The binder covers one open face of a β-sheet and the loops along its edges, a surface that mixes aromatic side chains, small polar groups and a few scattered charges. The sheet belongs to a DUF3558 domain-containing protein from an unclassified Rhodococcus; DUF marks a domain of unknown function.

The target's sequence is: MRGTAEPVAMELFDPCTVVPDEAIRAAGADPASLEQGPSTESGKWKHCTWTAPDYYLNISVTTRRIGELESNPNYVDVVGTEVPGRRGSLEYSIAPDSRDQMCVVASPWSGGSITVMINRKQSAAATRQPCLLAGQAARIVSPTLPN

The binder is a 79-residue helical miniprotein, and it is the first baseline: MILRLKALDVELDMDNPEDREKLVEILKKHIDELSDDDFVAVHIVLSMPKFKKAKLKVPDKILNRVIVIYHENGFKPRQ

The predicted pose of the binder on its target:
Amino acid sequence: MRGTAEPVAMELFDPCTVVPDEAIRAAGADPASLEQGPSTESGKWKHCTWTAPDYYLNISVTTRRIGELESNPNYVDVVGTEVPGRRGSLEYSIAPDSRDQMCVVASPWSGGSITVMINRKQSAAATRQPCLLAGQAARIVSPTLPN
Amino acid sequence: MILRLKALDVELDMDNPEDREKLVEILKKHIDELSDDDFVAVHIVLSMPKFKKAKLKVPDKILNRVIVIYHENGFKPRQ
């Protein structure tokens, strides 16, 4: 149906306030470390960053639909992944050879997509895999967020 | 290799240690002034093995912000 699925310029929910501290702790990050990130596309993204000992946990909400993320030529090695209750979830990175540095797990919600990104600190030991951490964090956080 | 930061009208020779330090200072002071293309260029350069090995003194927090913004920049506005 033409025109029926236009993303609405709606107020995005703010993951910084919606995600409970307990979920942030379970994902390995410090709830007190929360910083709201800037957006270069005002109104289309909200970014939140928490700090863990060896990585950053970034949770973002966007009006971009999951299919728009899946077909974005700027994302690398896009594959499907399982997040309970979030059919169509994706796992990807943003640059060649970056999976040992960062990974995104993206899931749908009714207003667009939720992205959970792990970005390891360069000073940290390379003993934990970003995609494993991102998947774990996504599964912890997903039930706390709107459908 | 030349890194151009269009929004600031700055060119940096990334093979020059002084210019790498200039990049660090720019990221600390002017990150909010960078364009989408500038963030892409910065991320690509910093991800190269040559410059990862140099272990530039970009604070982890600033580098995280660059990567978060680069992720968003996959959705450039249509002309």

Most of its contacts come from its last helix and the short tail that follows. Near the middle of that helix, the binder's H71 sits among the target's W45, Y75, Y92, I94, V104, T115 and M117. At one end of the footprint, the binder's D60 and K61 meet the target's K121, Q122, Y56 and E35. At the other, the binder's F75 lies against W45, R64, E68, L69, N72 and Y75. The binder's second helix runs past the target's T40 loop and the stretch from I94 to D97. Everything said here about structure or binding is computed, and none of it has been measured.

The first variant carries D60A, in the last helix. In the baseline, D60 rests against the target's Y56 and K121 and hydrogen-bonds to the backbone of Q122. The variant ranks far worse, so the baseline stays. The model no longer places the binder with confidence, so there are no new contacts to read. Alanine removes both the charge and the hydrogen-bonding group, which probably matters beside a lysine and an exposed backbone.

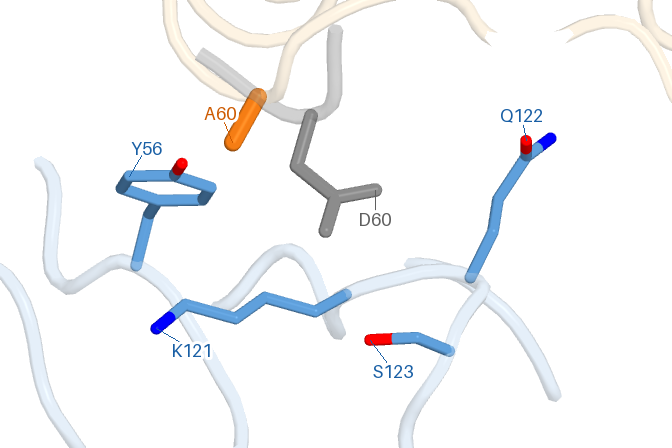
D60A, with the variant laid onto the earlier design's pose, near the target's Y56, K121, Q122 and S123; the old side chain is gray, the new one orange and the target's residues blue. Each close-up shows one of several predicted models, with close polar atoms joined by dashes; only those that persist from model to model count as bonds in the text.

R78K changes the binder's tail, where R78 makes no lasting contact with the target. The variant ranks about level with the baseline, which is kept. K78 makes no lasting contact either, and the positive charge is unchanged, so a flat result is unsurprising.

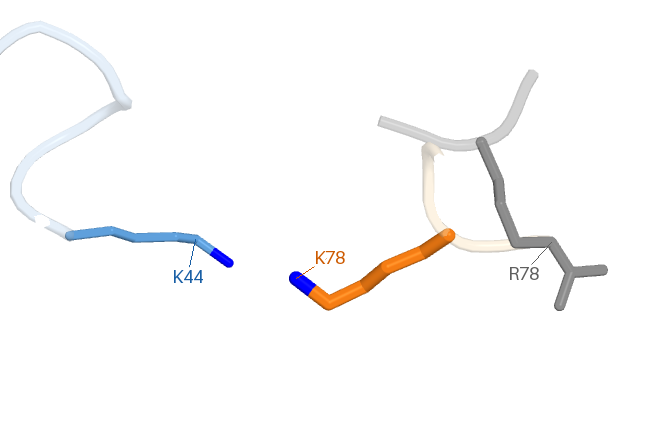
R78K, with the old binder laid onto the new pose, and the target's K44.

L63I is next, in the last helix, where L63 lies against the target's Q122. This mutation is predicted to be harmless but no improvement, and it is not carried forward. I63 keeps the same contact, as might be expected when one greasy side chain replaces another of equal size.

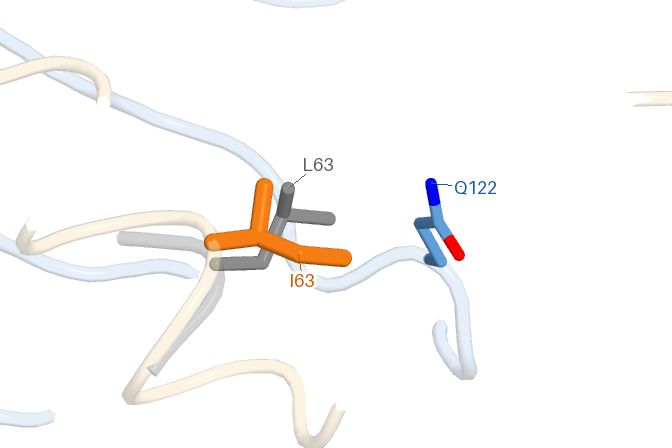
L63I beside the target's Q122.

In the next variant, E72I alters the end of the last helix. E72 hydrogen-bonds to the target's S39, T40 and H47 and to the backbone of T40 and E41, and it also touches W45. Its negative charge sits close to that of E41. The variant ranks about the same, and the baseline stands. I72 keeps only the contact with W45, while the binder's K52 gains a salt bridge with the target's D97. Perhaps relief from the like charge offsets the lost hydrogen bonds.

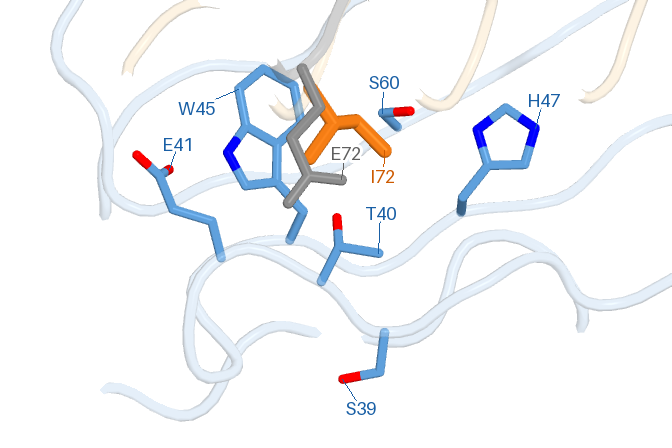
E72I near the target's S39, T40, E41, W45, H47 and S60.

E72N tries a neutral polar side chain at the same place, again replacing that network around T40, E41 and H47. As a predicted binder it is no better and no worse, so E72 remains. N72 touches T40 and W45, hydrogen-bonds to S60, and uses its backbone to bond T40 and W45. Elsewhere, the binder's I67 and N73 gain contacts with M117 and T40, while Y70 loses I94. As with isoleucine, losing the charge may balance losing some of the bonds.

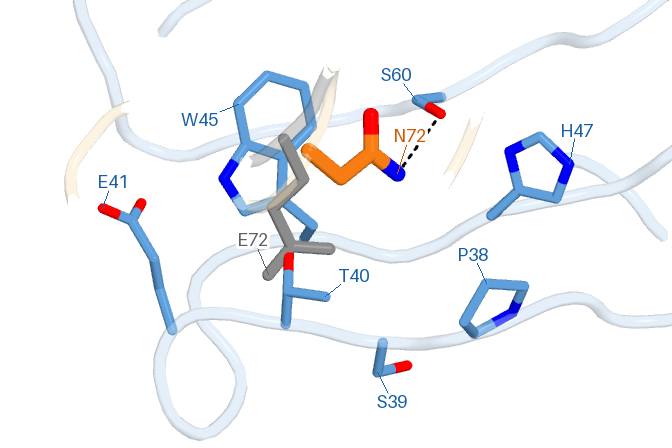
E72N near the target's P38, S39, T40, E41, W45, H47 and S60.

K52F falls in the third helix, where K52 has no lasting contact in this baseline. The variant is predicted to be neither helpful nor harmful, and it is set aside. F52 finds no partner on the target. Small shifts follow elsewhere: the binder's I67 gains I94 and M117, while R65 loses P38 and H71 loses I94. A side chain that meets nothing before or after the change gives little reason for a difference.

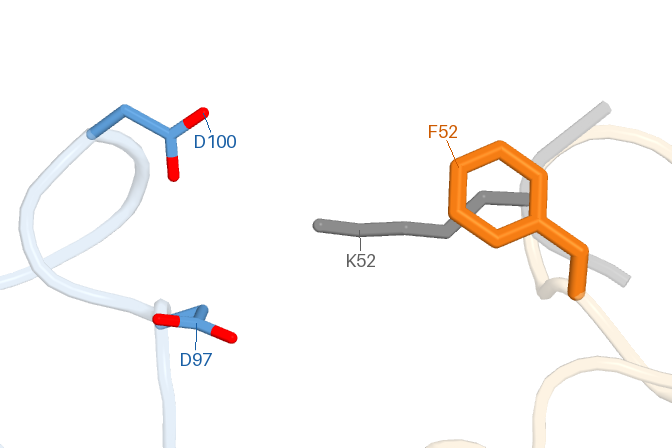
K52F near the target's D97 and D100.

I67V trims a residue of the last helix that grazes the target's I94, M102, M117 and N119. The variant ranks level with the baseline, which does not change. V67 makes similarly light contact with D97, M117 and N119. Both side chains are nonpolar and close in size, which fits the flat result.

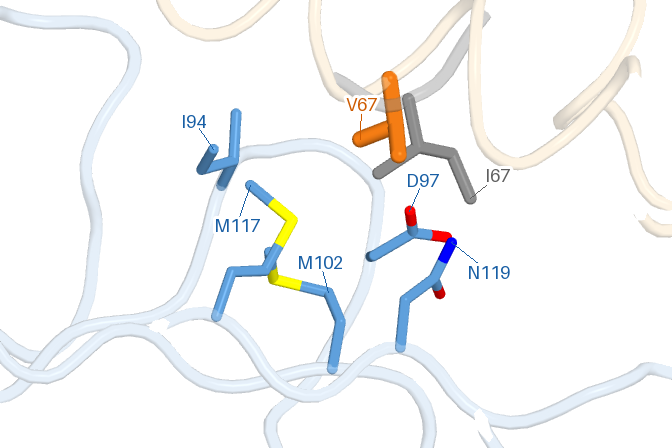
I67V near the target's I94, D97, M102, M117 and N119.

D60F returns to the aspartate that meets Y56, K121 and the backbone of Q122, this time with a large aromatic ring. It is a far poorer predicted binder, and D60 is kept. Once more the model gives no trustworthy placement. Since small A60 and bulky F60 both fail, size is unlikely to be the issue; what they share is the loss of the acid.

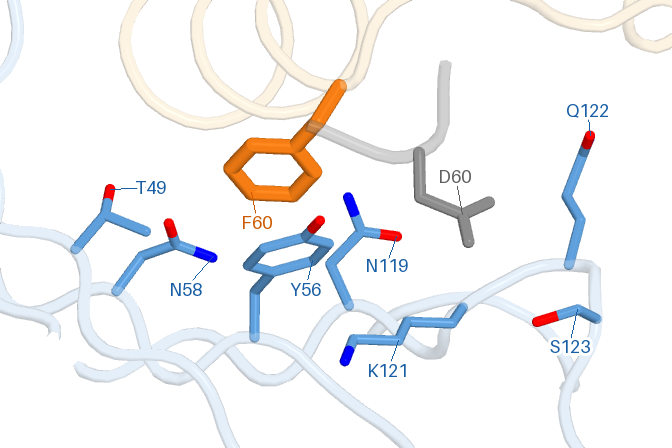
D60F, with the variant laid onto the earlier design's pose, near the target's T49, Y56, N58, N119, K121, Q122 and S123.

V68H sits in the last helix, where V68 lies against the target's H47 and N58. The variant ranks worse and is dropped. H68 touches P38 and H47 instead of N58. Around it, D60 loses its contact with K121, and K61 loses both its salt bridge with E35 and its backbone hydrogen bond to Y56. A larger, more polar side chain may fit less easily here than compact valine.

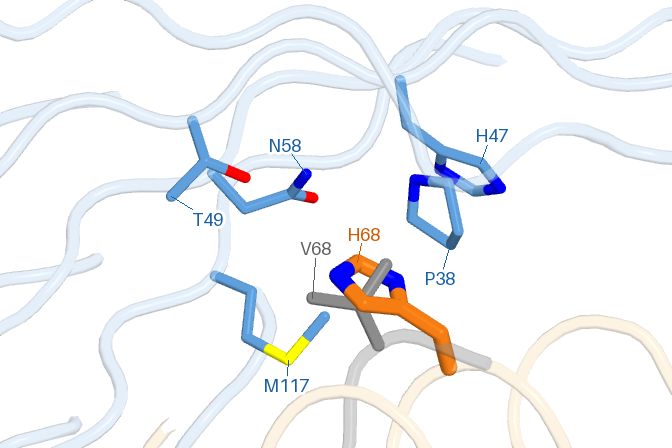
V68H near the target's P38, H47, T49, N58 and M117.

H43M is a change in the second helix, where H43 brushes the target's I94 and A95. Its predicted effect is nil, and the baseline holds. M43 only grazes I94, while the binder's N64 and I67 pick up contacts with N119 and M117. Such light contact at the start leaves little to lose.

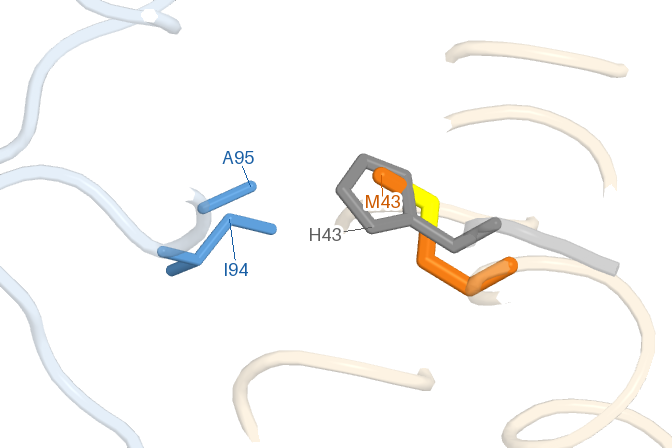
H43M near the target's I94 and A95.

R65G removes a whole side chain from the last helix, one that rests against the target's P38. The variant ranks about the same and goes no further. G65 touches nothing, and E72 loses its contact with T40. In exchange, the binder's D36 hydrogen-bonds to T40, H43 to the backbone of I94, and I67 reaches I94. These gains may make up for the lost contact.

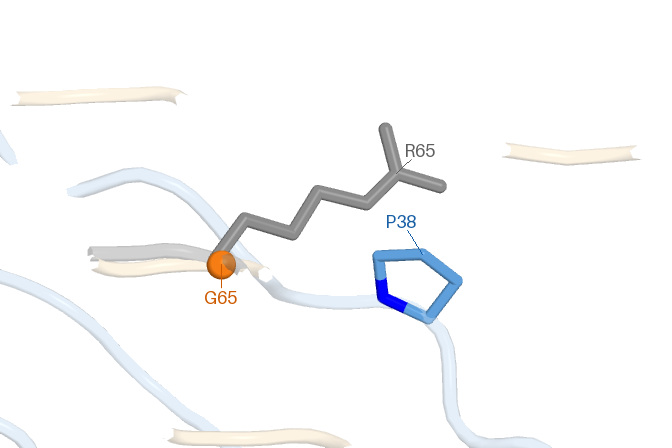
R65G near the target's P38.

D36E lengthens an acidic side chain in the second helix by one carbon. D36 lies only lightly against the target's T40. The variant is a better predicted binder, and E36 joins the baseline. The contacts do not readily explain this: E36 comes close to the like charge of E41, which should not help. The binder's I67 does gain I94, and N73 gains a hydrogen bond to N74, but neither clearly accounts for the gain.

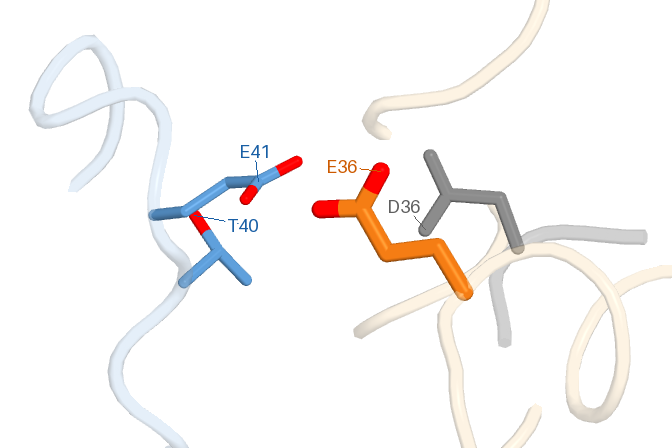
D36E near the target's T40 and E41.

With E36 in place, H71K changes the histidine surrounded by W45, Y75, Y92, I94, V104, T115 and M117, which also hydrogen-bonds to Y92 and, through its backbone, to Y75. The variant ranks worse, and H71 stays. K71 keeps the backbone bond and adds hydrogen bonds to N58, S60 and T115, but the broad contact with the aromatic and greasy residues is gone. A flexible charged chain is probably a poor stand-in for a ring in such surroundings.

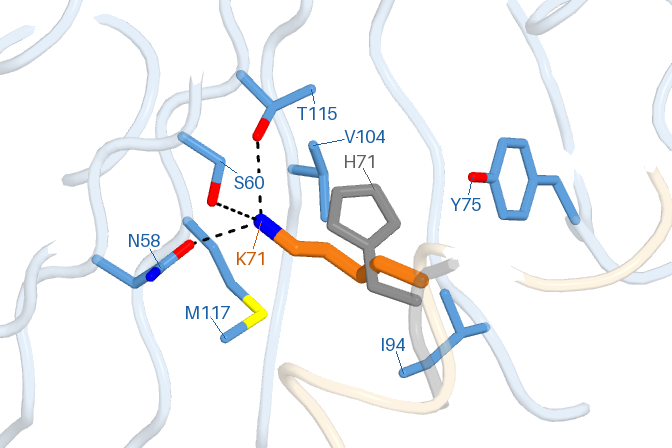
H71K near the target's N58, S60, Y75, I94, V104, T115 and M117.

S47E puts an acid in the second helix where S47 lies against the target's P96. It ranks far worse, and the baseline is unchanged. E47 has no lasting contact, and losses spread to the binder's Y70, which leaves N74, and H71, which leaves V104. A larger, negatively charged side chain is likely unwelcome beside a proline and close to the acidic D97.

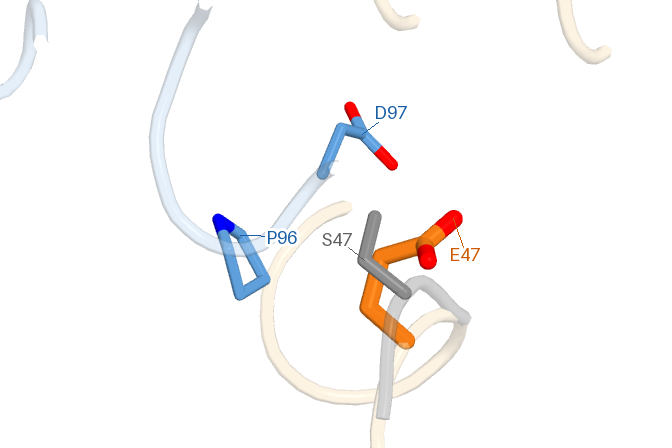
S47E near the target's P96 and D97.

E72H comes back to the end of the last helix, now alongside E36. In this baseline E72 hydrogen-bonds to the target's T40 and H47 and touches T40, W45 and H47. The variant ranks better, and H72 is carried forward with E36. H72 keeps the contacts with T40, W45 and H47, hydrogen-bonds to T40 and S60, and adds a backbone bond to W45. E36 now hydrogen-bonds to the backbone of E41. Histidine probably suits this spot by offering a ring and polar groups without the full negative charge of glutamate.

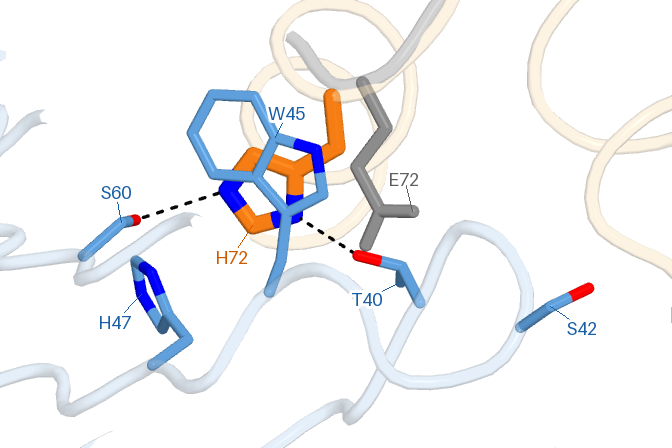
E72H near the target's T40, S42, W45, H47 and S60.

K61R swaps one positive charge for another in the last helix. K61 forms a salt bridge with the target's E35, touches Y56 and bonds to it through its backbone. The variant is predicted to bind about as well as the baseline, which keeps K61. R61 retains the salt bridge and the backbone bond but loses the side-chain contact with Y56. Conserved charge is the likely reason so little changes.

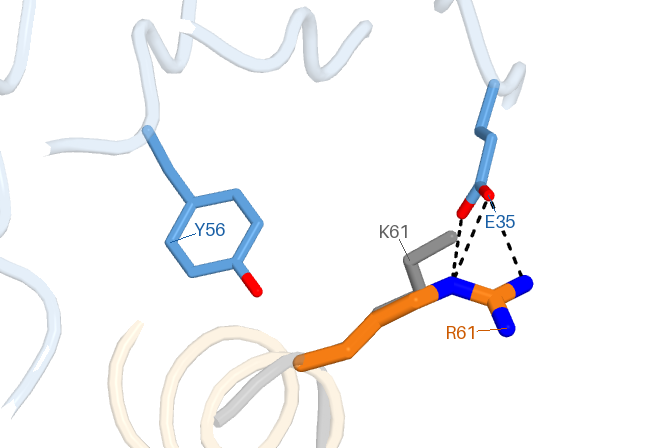
K61R near the target's E35 and Y56.

The best design overall is therefore the starting binder with D36E/E72H, which ranks far better than the start and has a confidently predicted interface: MILRLKALDVELDMDNPEDREKLVEILKKHIDELSEDDFVAVHIVLSMPKFKKAKLKVPDKILNRVIVIYHHNGFKPRQ

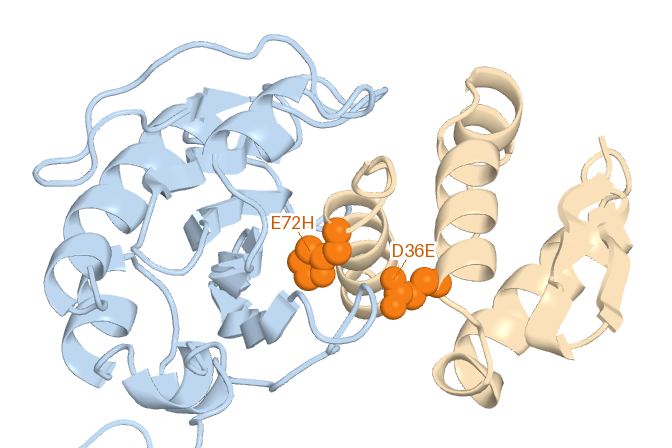
The whole final complex, with the target in pale blue, the binder in pale orange and the side chains that differ from the start as orange spheres.

What this target wants, as far as the predictions favor anything, is a helix laid across its sheet with a few well-matched side chains. Position 60 calls for an acid beside K121 and the backbone of Q122 and S123; alanine and phenylalanine both fail badly. Position 71 favors an aromatic ring that can also hydrogen-bond, set among W45, Y75, Y92 and M117, and lysine does not replace it. Position 68 prefers compact, greasy valine to histidine against H47 and N58. Position 47 needs something small and uncharged beside P96, and glutamate should be avoided.

At position 72, near T40, W45 and H47, histidine is favored. Isoleucine and asparagine only match glutamate, though they were tried before E36 was present, so the comparison is not quite even. At position 36, glutamate beats aspartate near T40 and E41, for reasons that remain unclear. Position 61 accepts either lysine or arginine opposite E35; whether the charge itself is essential is untested. Positions 43, 52, 63, 65, 67 and 78 tolerate the single changes tried, so they offer room for other needs, though K52 does form a salt bridge with D97 in the final model. F75, N64 and Y70 also make substantial contacts there, but no variant tests them, so their importance remains an expectation.